# Nanobody design against ribosomal protein L7/L12

Target, ribosomal protein L7/L12 from *Allokutzneria* (possibly a single domain of it): MKIVPEGCDEFDVILLDAPGPRTPTLRIIREVTGWSIAEAREKIDNTPVLLLEATRKWRADQLKRRLADVGAKAEVRASE

Starting nanobody, numbered sequentially along the chain: QVQLVESGGGLVQAGGSLRLSCAASGFTISIHDMHWYRQAPGKEREWVAAIQSGKGATHYADSVKGRFTISRDNAKNTVYLQMNSLKPEDTAVYYCNVEILDDYDYDETYWGQGTQVTVSA

Folding the sequences together gives this model.
């Protein structure tokens, strides 16, 4: 059984890949991060990239689903 | 001003090959995602292939994987679609596409005029 440390209810969302048309992915990423289009494009060209840090699981899962709906692949992992 | 001009379409027998070109002007193709789409009569326009900004990673619709190859020549500011093993269902108008976004989410979508590809049985 794994011991769940304090803060383990917080999750990170990592973008791993976006293999199709990327405009919808870029819009989601900029909405979540506030990055300029130049910053967002540079980040998406250099995956993996952290999109959210230390967020609630339901929010992390929602973002992962939104990304998947537009063809992007993301991972939810427990924050350290 | 942004302009995309496709060429290379034509009539070809099933099993044949064609190479499409998309000459771009008014922007630098290497810093944007470039796409090919196609539209058959009576059908919605469908995505075919992408070559992404920067390193030029390529992606394909399942229907064309292994048969089509997208590439680019940054010095000529031109994108290509090499189409091999053509089937009658590949018959369509093929469009080159770029979407250019700014910091205000102003969506500037540009299409070429299209080039007709007809594959006879």
């Amino acid at each position: 059984m794994k011991i769940v440390p304090e803060g383990c209810d917080e999750f990170d969302v990592i973008l791993l890949d976006a293999p199709g048309p990327r405009t919808p992915t870029l819009r989601i990423i900029r909405e979540v991060t506030g990055w300029s289009i130049a910053e967002a494009r540079e980040k998406i060209d250099n995956t993996p990239v952290l999109l959210l840090e230390a967020t609630r699981k339901w929010r992390a899962d929602q973002l992962k689903r939104r990304l998947a709906d537009v063809g992007a692949k993301a991972e939810v992992r427990a924050s350290e | 001003q942004v302009q995309l001009v496709e060429s290379g379409g034509g009539l070809v027998q099933a099993g044949g090959s064609l190479r499409l070109s998309c000459a771009a002007s008014g922007f630098t193709i290497s810093i944007h995602d470039m796409h090919w789409y196609r539209q058959a009569p009576g059908k919605e326009r469908e995505w075919v292939a992408a070559i992404q900004s920067g390193k030029g990673a390529t992606h394909y619709a399942d229907s064309v994987k292994g048969r089509f190859t997208i590439s680019r020549d940054n010095a000529k500011n031109t994108v290509y679609l090499q189409m091999n093993s053509l089937k009658p269902e590949d018959t369509a108008v093929y469009y080159c596409n770029v979407e250019i976004l700014d910091d205000y989410d102003y969506d500037e979508t540009y299409w070429g005029q299209g080039t007709q590809v007809t594959v006879s049985a």

All structures and effects here are computed by a model that predicts and compares interfaces, and none is measured.

## CDR1 and CDR2 around the target's R22

The first candidate edits the binder with Q52V in CDR2 and Y104D in CDR3. Predicted binding verdict: worsened. In the starting template, Q52 hydrogen-bonds to the backbone of the target's A18 and rests against its R22, while Y104 has no consistent contact. The model cannot place the edited binder with confidence. Valine is shorter than glutamine and its side chain cannot hydrogen-bond, which may explain the loss, though Y104D could contribute.

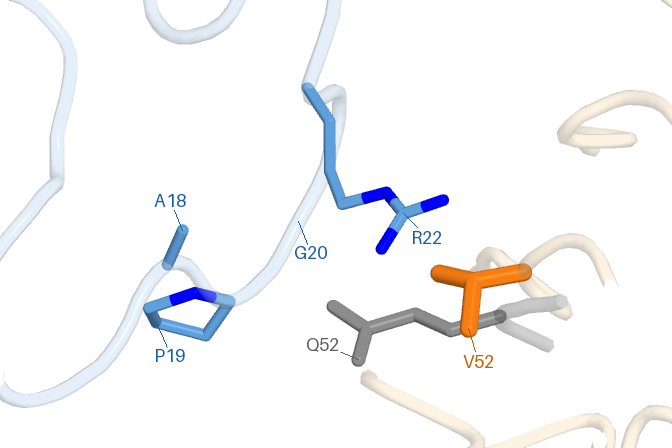
Q52V near the target's A18, P19, G20 and R22, with the old side chain in gray, the new one in orange and target residues in blue. Here and below, any dashes link polar atoms that lie close in one sampled model; a bond that most other predictions lack is treated as absent in the text.

Per the model, the pair D33L and G54E probably impairs recognition of the target severely. The binder's D33, in CDR1, forms salt bridges with the target's R22 and R41, and its G54, in CDR2, grazes the target's D45. No reliable pose emerges. Leucine removes a charge that complements the arginines, and glutamate may bring a repulsive one toward D45, so either edit could be responsible.

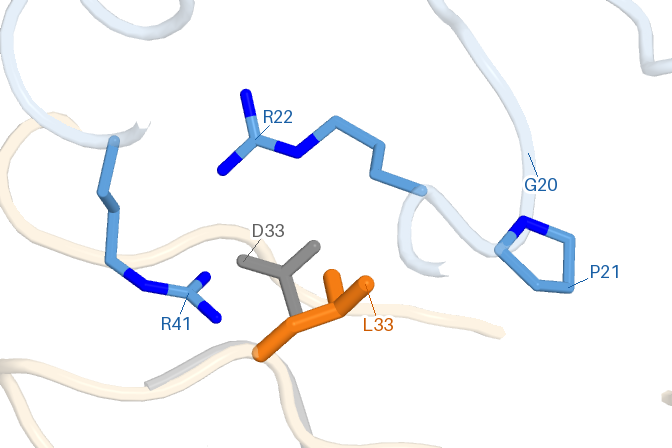
D33L laid onto the template's pose, with the target's G20, P21, R22 and R41.

When Q52W and L101I are introduced into the template, predicted binding is greatly improved. W52 gives up glutamine's bond to the target's A18, hydrogen-bonds to the backbone of G20 instead, and lies against G20, R22, I44 and D45. In CDR3, I101 touches the target's T23 and I37 just as leucine did. The broad indole ring, with its NH donor, is the likelier source of the gain, although the edits are not separated.

Nearby binder residues adjust too. D33 loses its salt bridge to the target's R41 but packs against R22, A50 meets G20, and K55 bonds to the backbone of D45. The binder's S53 lets go of D45, and its H59 leaves P19. This candidate becomes the template.

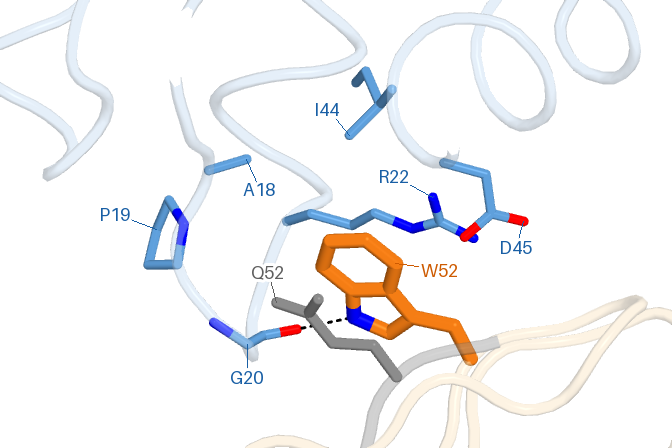
Q52W with the target's A18, P19, G20, R22, I44 and D45.

Predicted binding verdict for W52L in the binder: much worse. Leucine is hydrophobic, but it has neither the flat ring that spans the target's G20, R22, I44 and D45 nor a donor for the G20 backbone. The model finds no convincing placement, which suggests that hydrophobicity alone is not enough here.

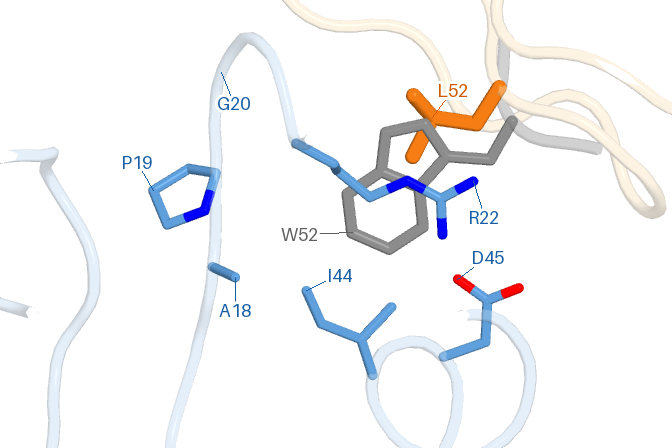
W52L with the target's A18, P19, G20, R22, I44 and D45.

According to the model, W52I probably does serious harm to recognition. Isoleucine branches close to the backbone and presumably cannot reach across from the target's G20 to I44 as tryptophan does. It also lacks the hydrogen bond donor, and the pose becomes uncertain. The template keeps W52.

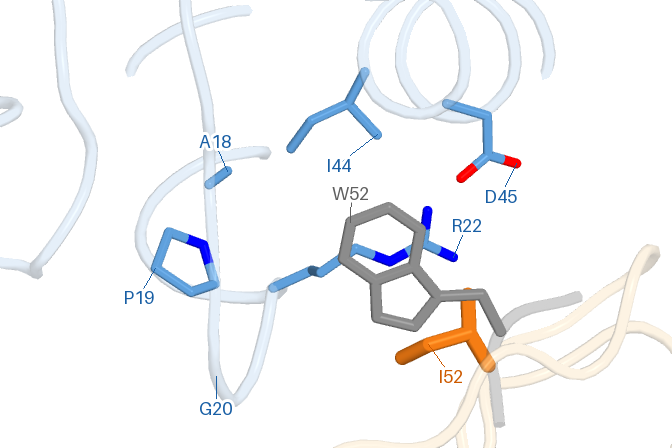
W52I with the target's A18, P19, G20, R22, I44 and D45.

## Contacts with the target's arginine-rich surface

With D33S and D105Y introduced into the template, predicted binding is greatly weakened. The binder's D33 packs and forms a salt bridge with the target's R22, and its D105, in CDR3, pairs with the target's R30. Serine and tyrosine can hydrogen-bond, but neither supplies a negative charge. The complex is no longer modelled reliably, and the two edits' shares in that are unknown.

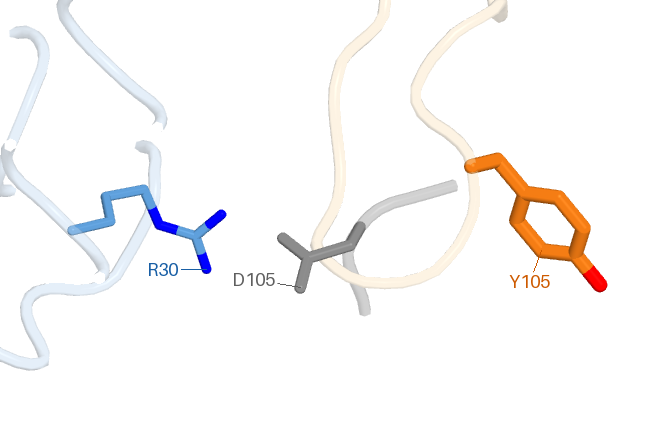
D105Y laid onto the template's pose, beside the target's R30.

The predicted verdict for W52V in the binder is much worse binding. Valine is smaller still than leucine or isoleucine, and again no dependable pose results. The likely cause is the same: the loss of tryptophan's cover over the target's R22 and I44, along with its bond to the G20 backbone.

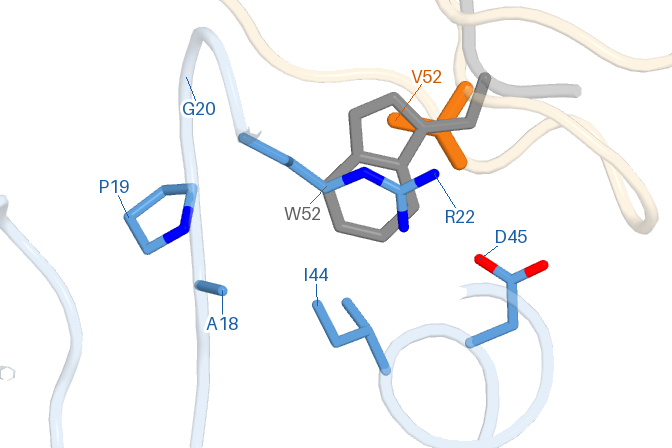
W52V with the target's A18, P19, G20, R22, I44 and D45.

Per the model, D107N probably leaves recognition of the target intact. The binder's D107, in CDR3, forms a salt bridge with the target's R27, whereas the neutral asparagine only brushes T23 and R27. The bridge from the binder's D105 to the target's R30 disappears as well. These charge pairs seem to add little, perhaps because water competes for them. The template keeps D107.

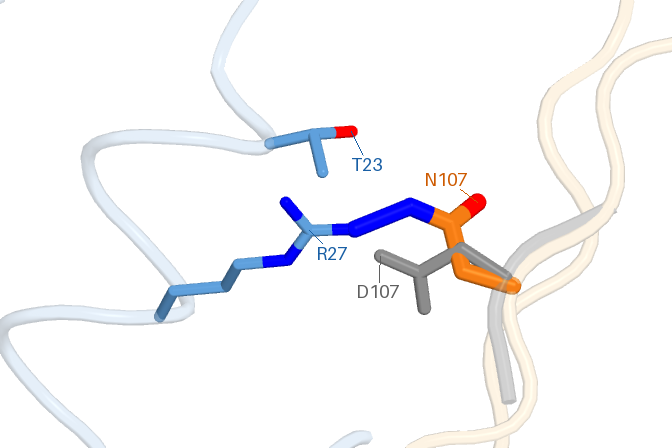
D107N with the target's T23 and R27.

When D33Q and D105L go into the template, modelled binding falls sharply. The binder loses the charges that pair with the target's R22 and R30, and the model cannot settle on a pose. Since the D105 bridge vanished at no evident cost in the previous candidate, suspicion falls mainly on D33Q, which is longer than aspartate as well as neutral.

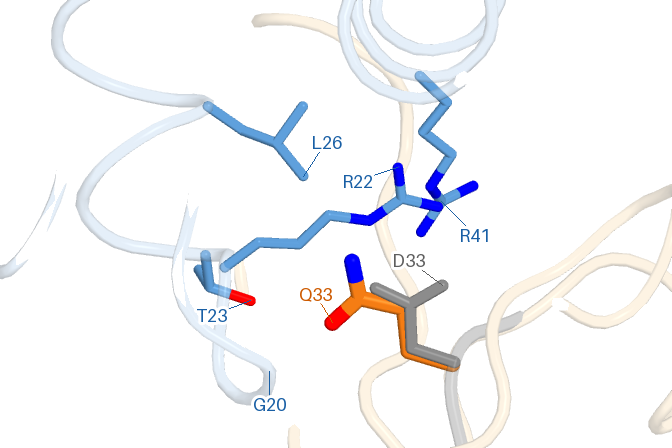
D33Q laid onto the template's pose, with the target's G20, R22, T23, L26 and R41.

Predicted binding verdict for D33A in the binder: much worse. Alanine removes the carboxylate that pairs with the target's R22, and no trustworthy pose remains. This single edit shows that losing D33 is enough to undo the modelled interface. Because alanine is too small to crowd its neighbours, the missing interaction with R22 is the likely cause.

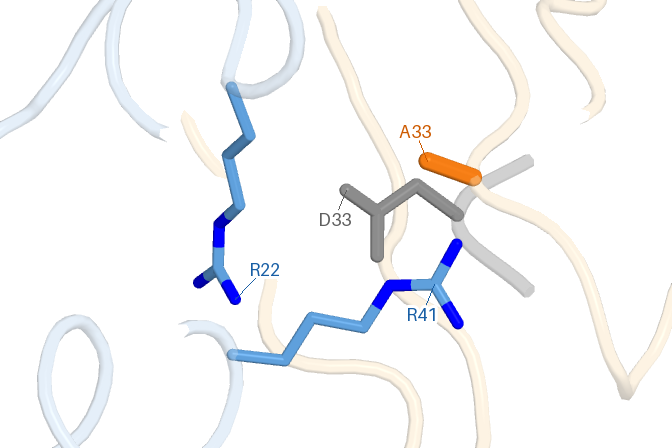
D33A with the target's R22 and R41.

In the model, H32R probably leaves recognition about where it was. The binder's H32, in CDR1, makes only glancing contact with the target's R41, and arginine puts a positive charge close to that positive side chain. The lack of a clear penalty may mean that these long, flexible side chains can avoid each other. The edit is not carried forward.

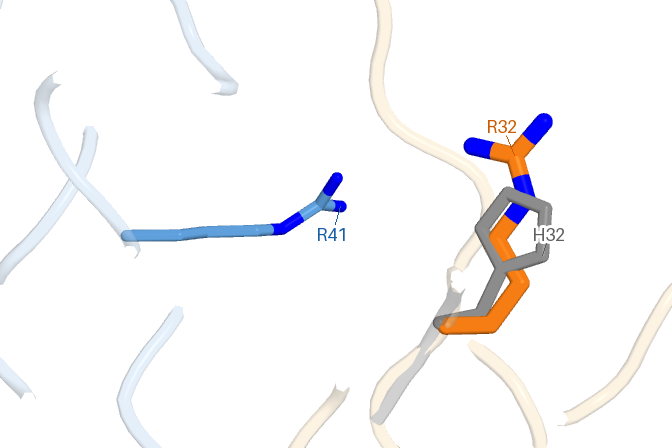
H32R beside the target's R41.

## The target's P21, T23 and D45

When H35F and E99Y are introduced together, predicted binding is greatly weakened. In the template, H35 of CDR1 rests on the target's P21, and E99 of CDR3 both touches and hydrogen-bonds to the target's T23. The candidate has no well-defined pose. Phenylalanine drops histidine's polar atoms and tyrosine replaces an acid with a bulky ring, so crowding or lost polar contacts could be at fault.

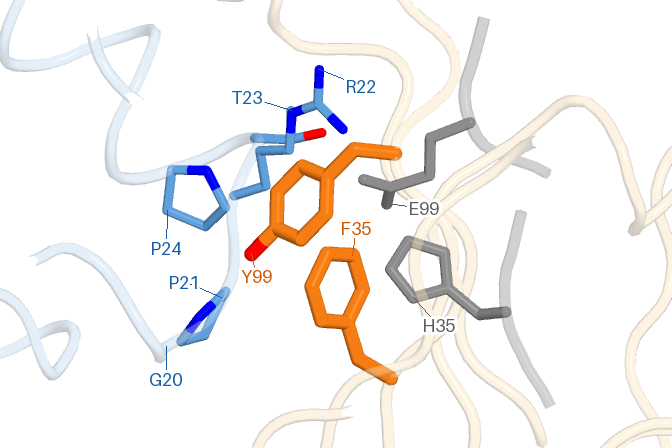
E99Y and H35F with the target's G20, P21, R22, T23 and P24.

Predicted binding verdict for H35D with I101V in the binder: much worse. D35 hardly reaches the target's P21, and the shorter V101 keeps I37 but loses T23. The binder's A50 and W52 both lose the target's G20, including the tryptophan's hydrogen bond. A new salt bridge from the binder's E99 to the target's R27 and packing of its D103 against I37 do not compensate. A loosened hold on the G20–P21 loop is a plausible cause, but neither edit is tested alone.

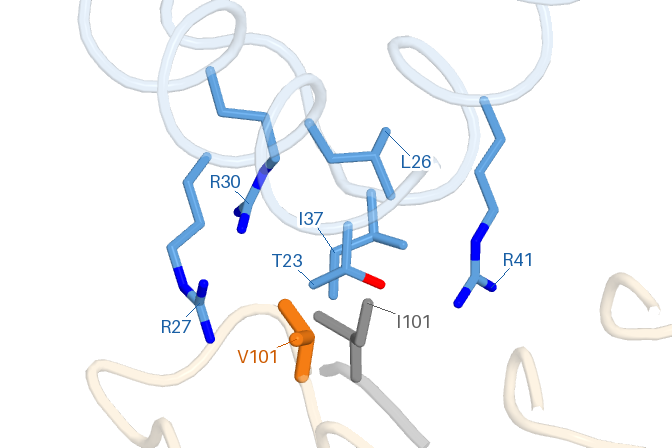
I101V with the target's T23, L26, R27, R30, I37 and R41.

Per the model, A57E probably impairs recognition of the target. The binder's A57, in CDR2, sits just within reach of the target's D45. Glutamate brings a negative charge close to that aspartate, and repulsion is the natural reading. The template keeps its small, neutral alanine.

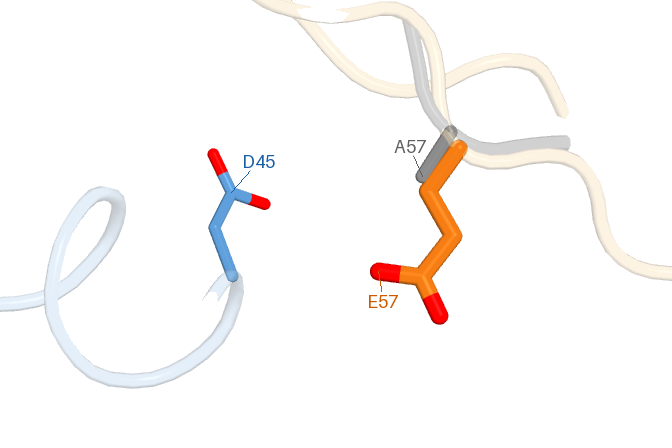
A57E beside the target's D45.

## CDR3 along T23, R30 and I37, and its neighbouring loops

When E99D is introduced into the template, predicted binding is improved. D99 keeps the same hydrogen bond and packing with the target's T23 on a side chain one carbon shorter. Elsewhere the binder gives up K55's bond to the backbone of the target's D45, I101's contact with T23, and D103's backbone bond to R30. The contacts do not explain the gain, though a less flexible side chain may be easier to hold in place. This candidate becomes the template.

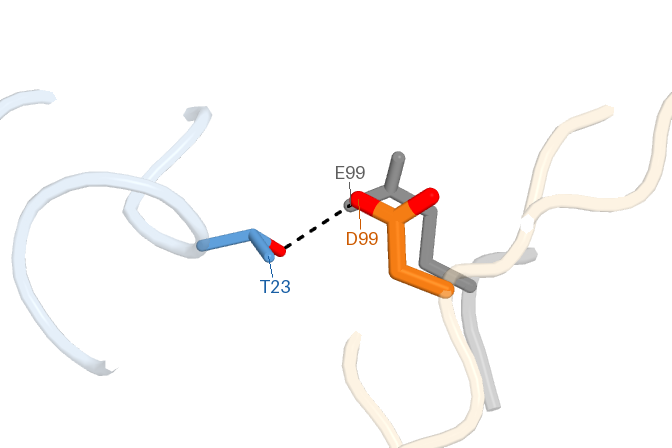
E99D beside the target's T23.

The predicted verdict for W52M with D102Q in the binder is much worse binding. W52 carries the packing from the target's G20 to D45, whereas D102, in CDR3, only skims the target's R30 and I37. The model offers no credible pose. Methionine is long but lacks the ring and its NH, so the result fits the other replacements of W52, although D102Q may add to the damage.

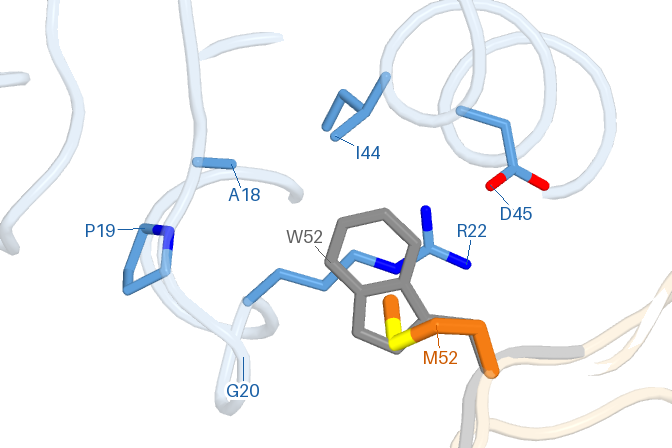
W52M laid onto the template's pose, with the target's A18, P19, G20, R22, I44 and D45.

By the model's account, D33A with A50L probably impairs recognition severely. The binder again loses its salt bridge to the target's R22, and leucine adds bulk where A50, in CDR2, sits against the target's G20. The placement is uncertain. D33A alone had that effect on the earlier template, so this candidate says little about A50L.

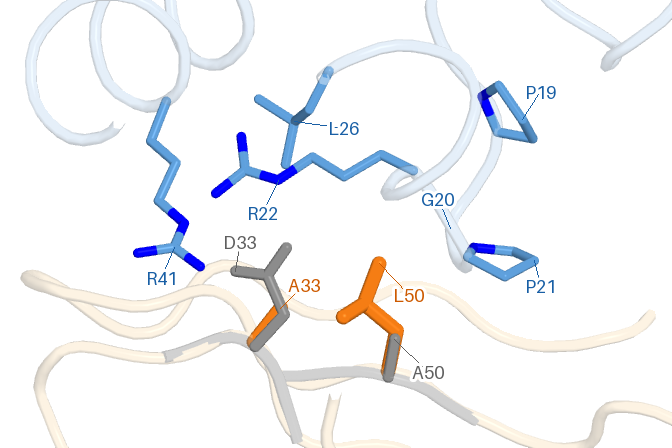
D33A and A50L laid onto the template's pose, with the target's P19, G20, P21, R22, L26 and R41.

When D102Q alone enters the template, predicted binding is weakened. Glutamine keeps a faint contact with the target's R30 and loses the one with I37, while the binder's I101 regains T23. Such small changes explain little, but the aspartate may offer longer-range attraction to R30 or help shape CDR3. The template keeps D102.

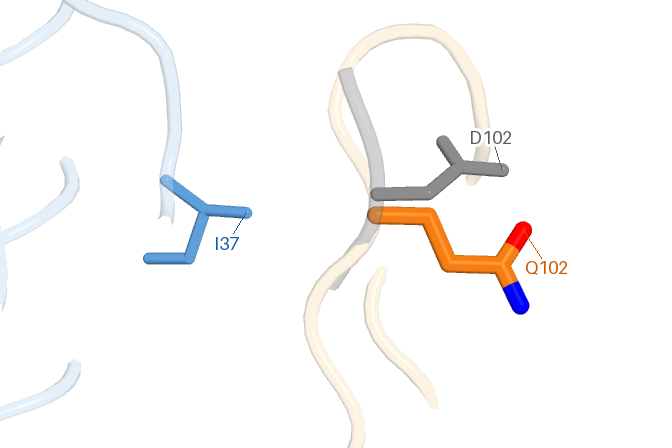
D102Q near the target's I37.

## What the target wants from a binder

The best design carries Q52W, L101I and E99D. It has a confidently modelled interface and is predicted to bind far better than the start.

Final sequence: QVQLVESGGGLVQAGGSLRLSCAASGFTISIHDMHWYRQAPGKEREWVAAIWSGKGATHYADSVKGRFTISRDNAKNTVYLQMNSLKPEDTAVYYCNVDIIDDYDYDETYWGQGTQVTVSA

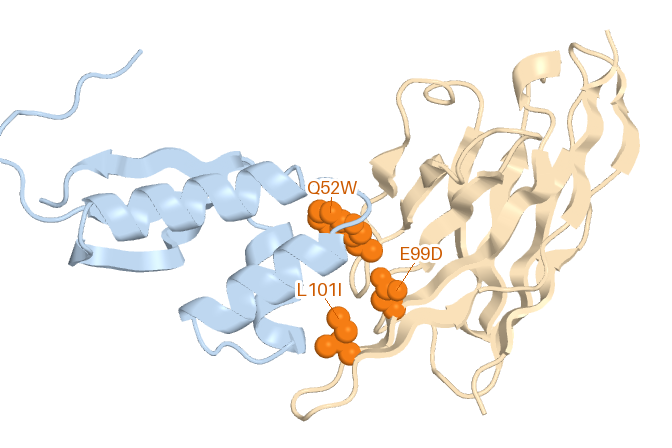
The final complex, with the target in pale blue, the binder in pale orange and the side chains that differ from the start as orange spheres.

The predictions favor a binder anchored around the target's G20–R22 loop and the start of its adjoining helix. Binder position 52 wants tryptophan, which bonds to the G20 backbone and covers R22, I44 and D45. Position 33 wants aspartate to pair with R22, which the binder's S53 also hydrogen-bonds. The binder's H35, W47, A50 and H59 pack around the target's G20 and P21.

In CDR3, the predictions favor the short acid D99 against the target's T23 and retention of D102. The binder's hydrophobic I101 rests on the target's I37, though its advantage over leucine is not isolated. The binder's D103 pairs with the target's R30 and bonds to the I37 backbone, but is never edited. Positions 32 and 107 appear more forgiving, tolerating arginine and asparagine respectively.

The predictions argue against aliphatic replacements for W52, neutral residues at 33, and an acid at 57 facing the target's D45. Replacing H35 also looks risky, although it is tested only alongside other edits.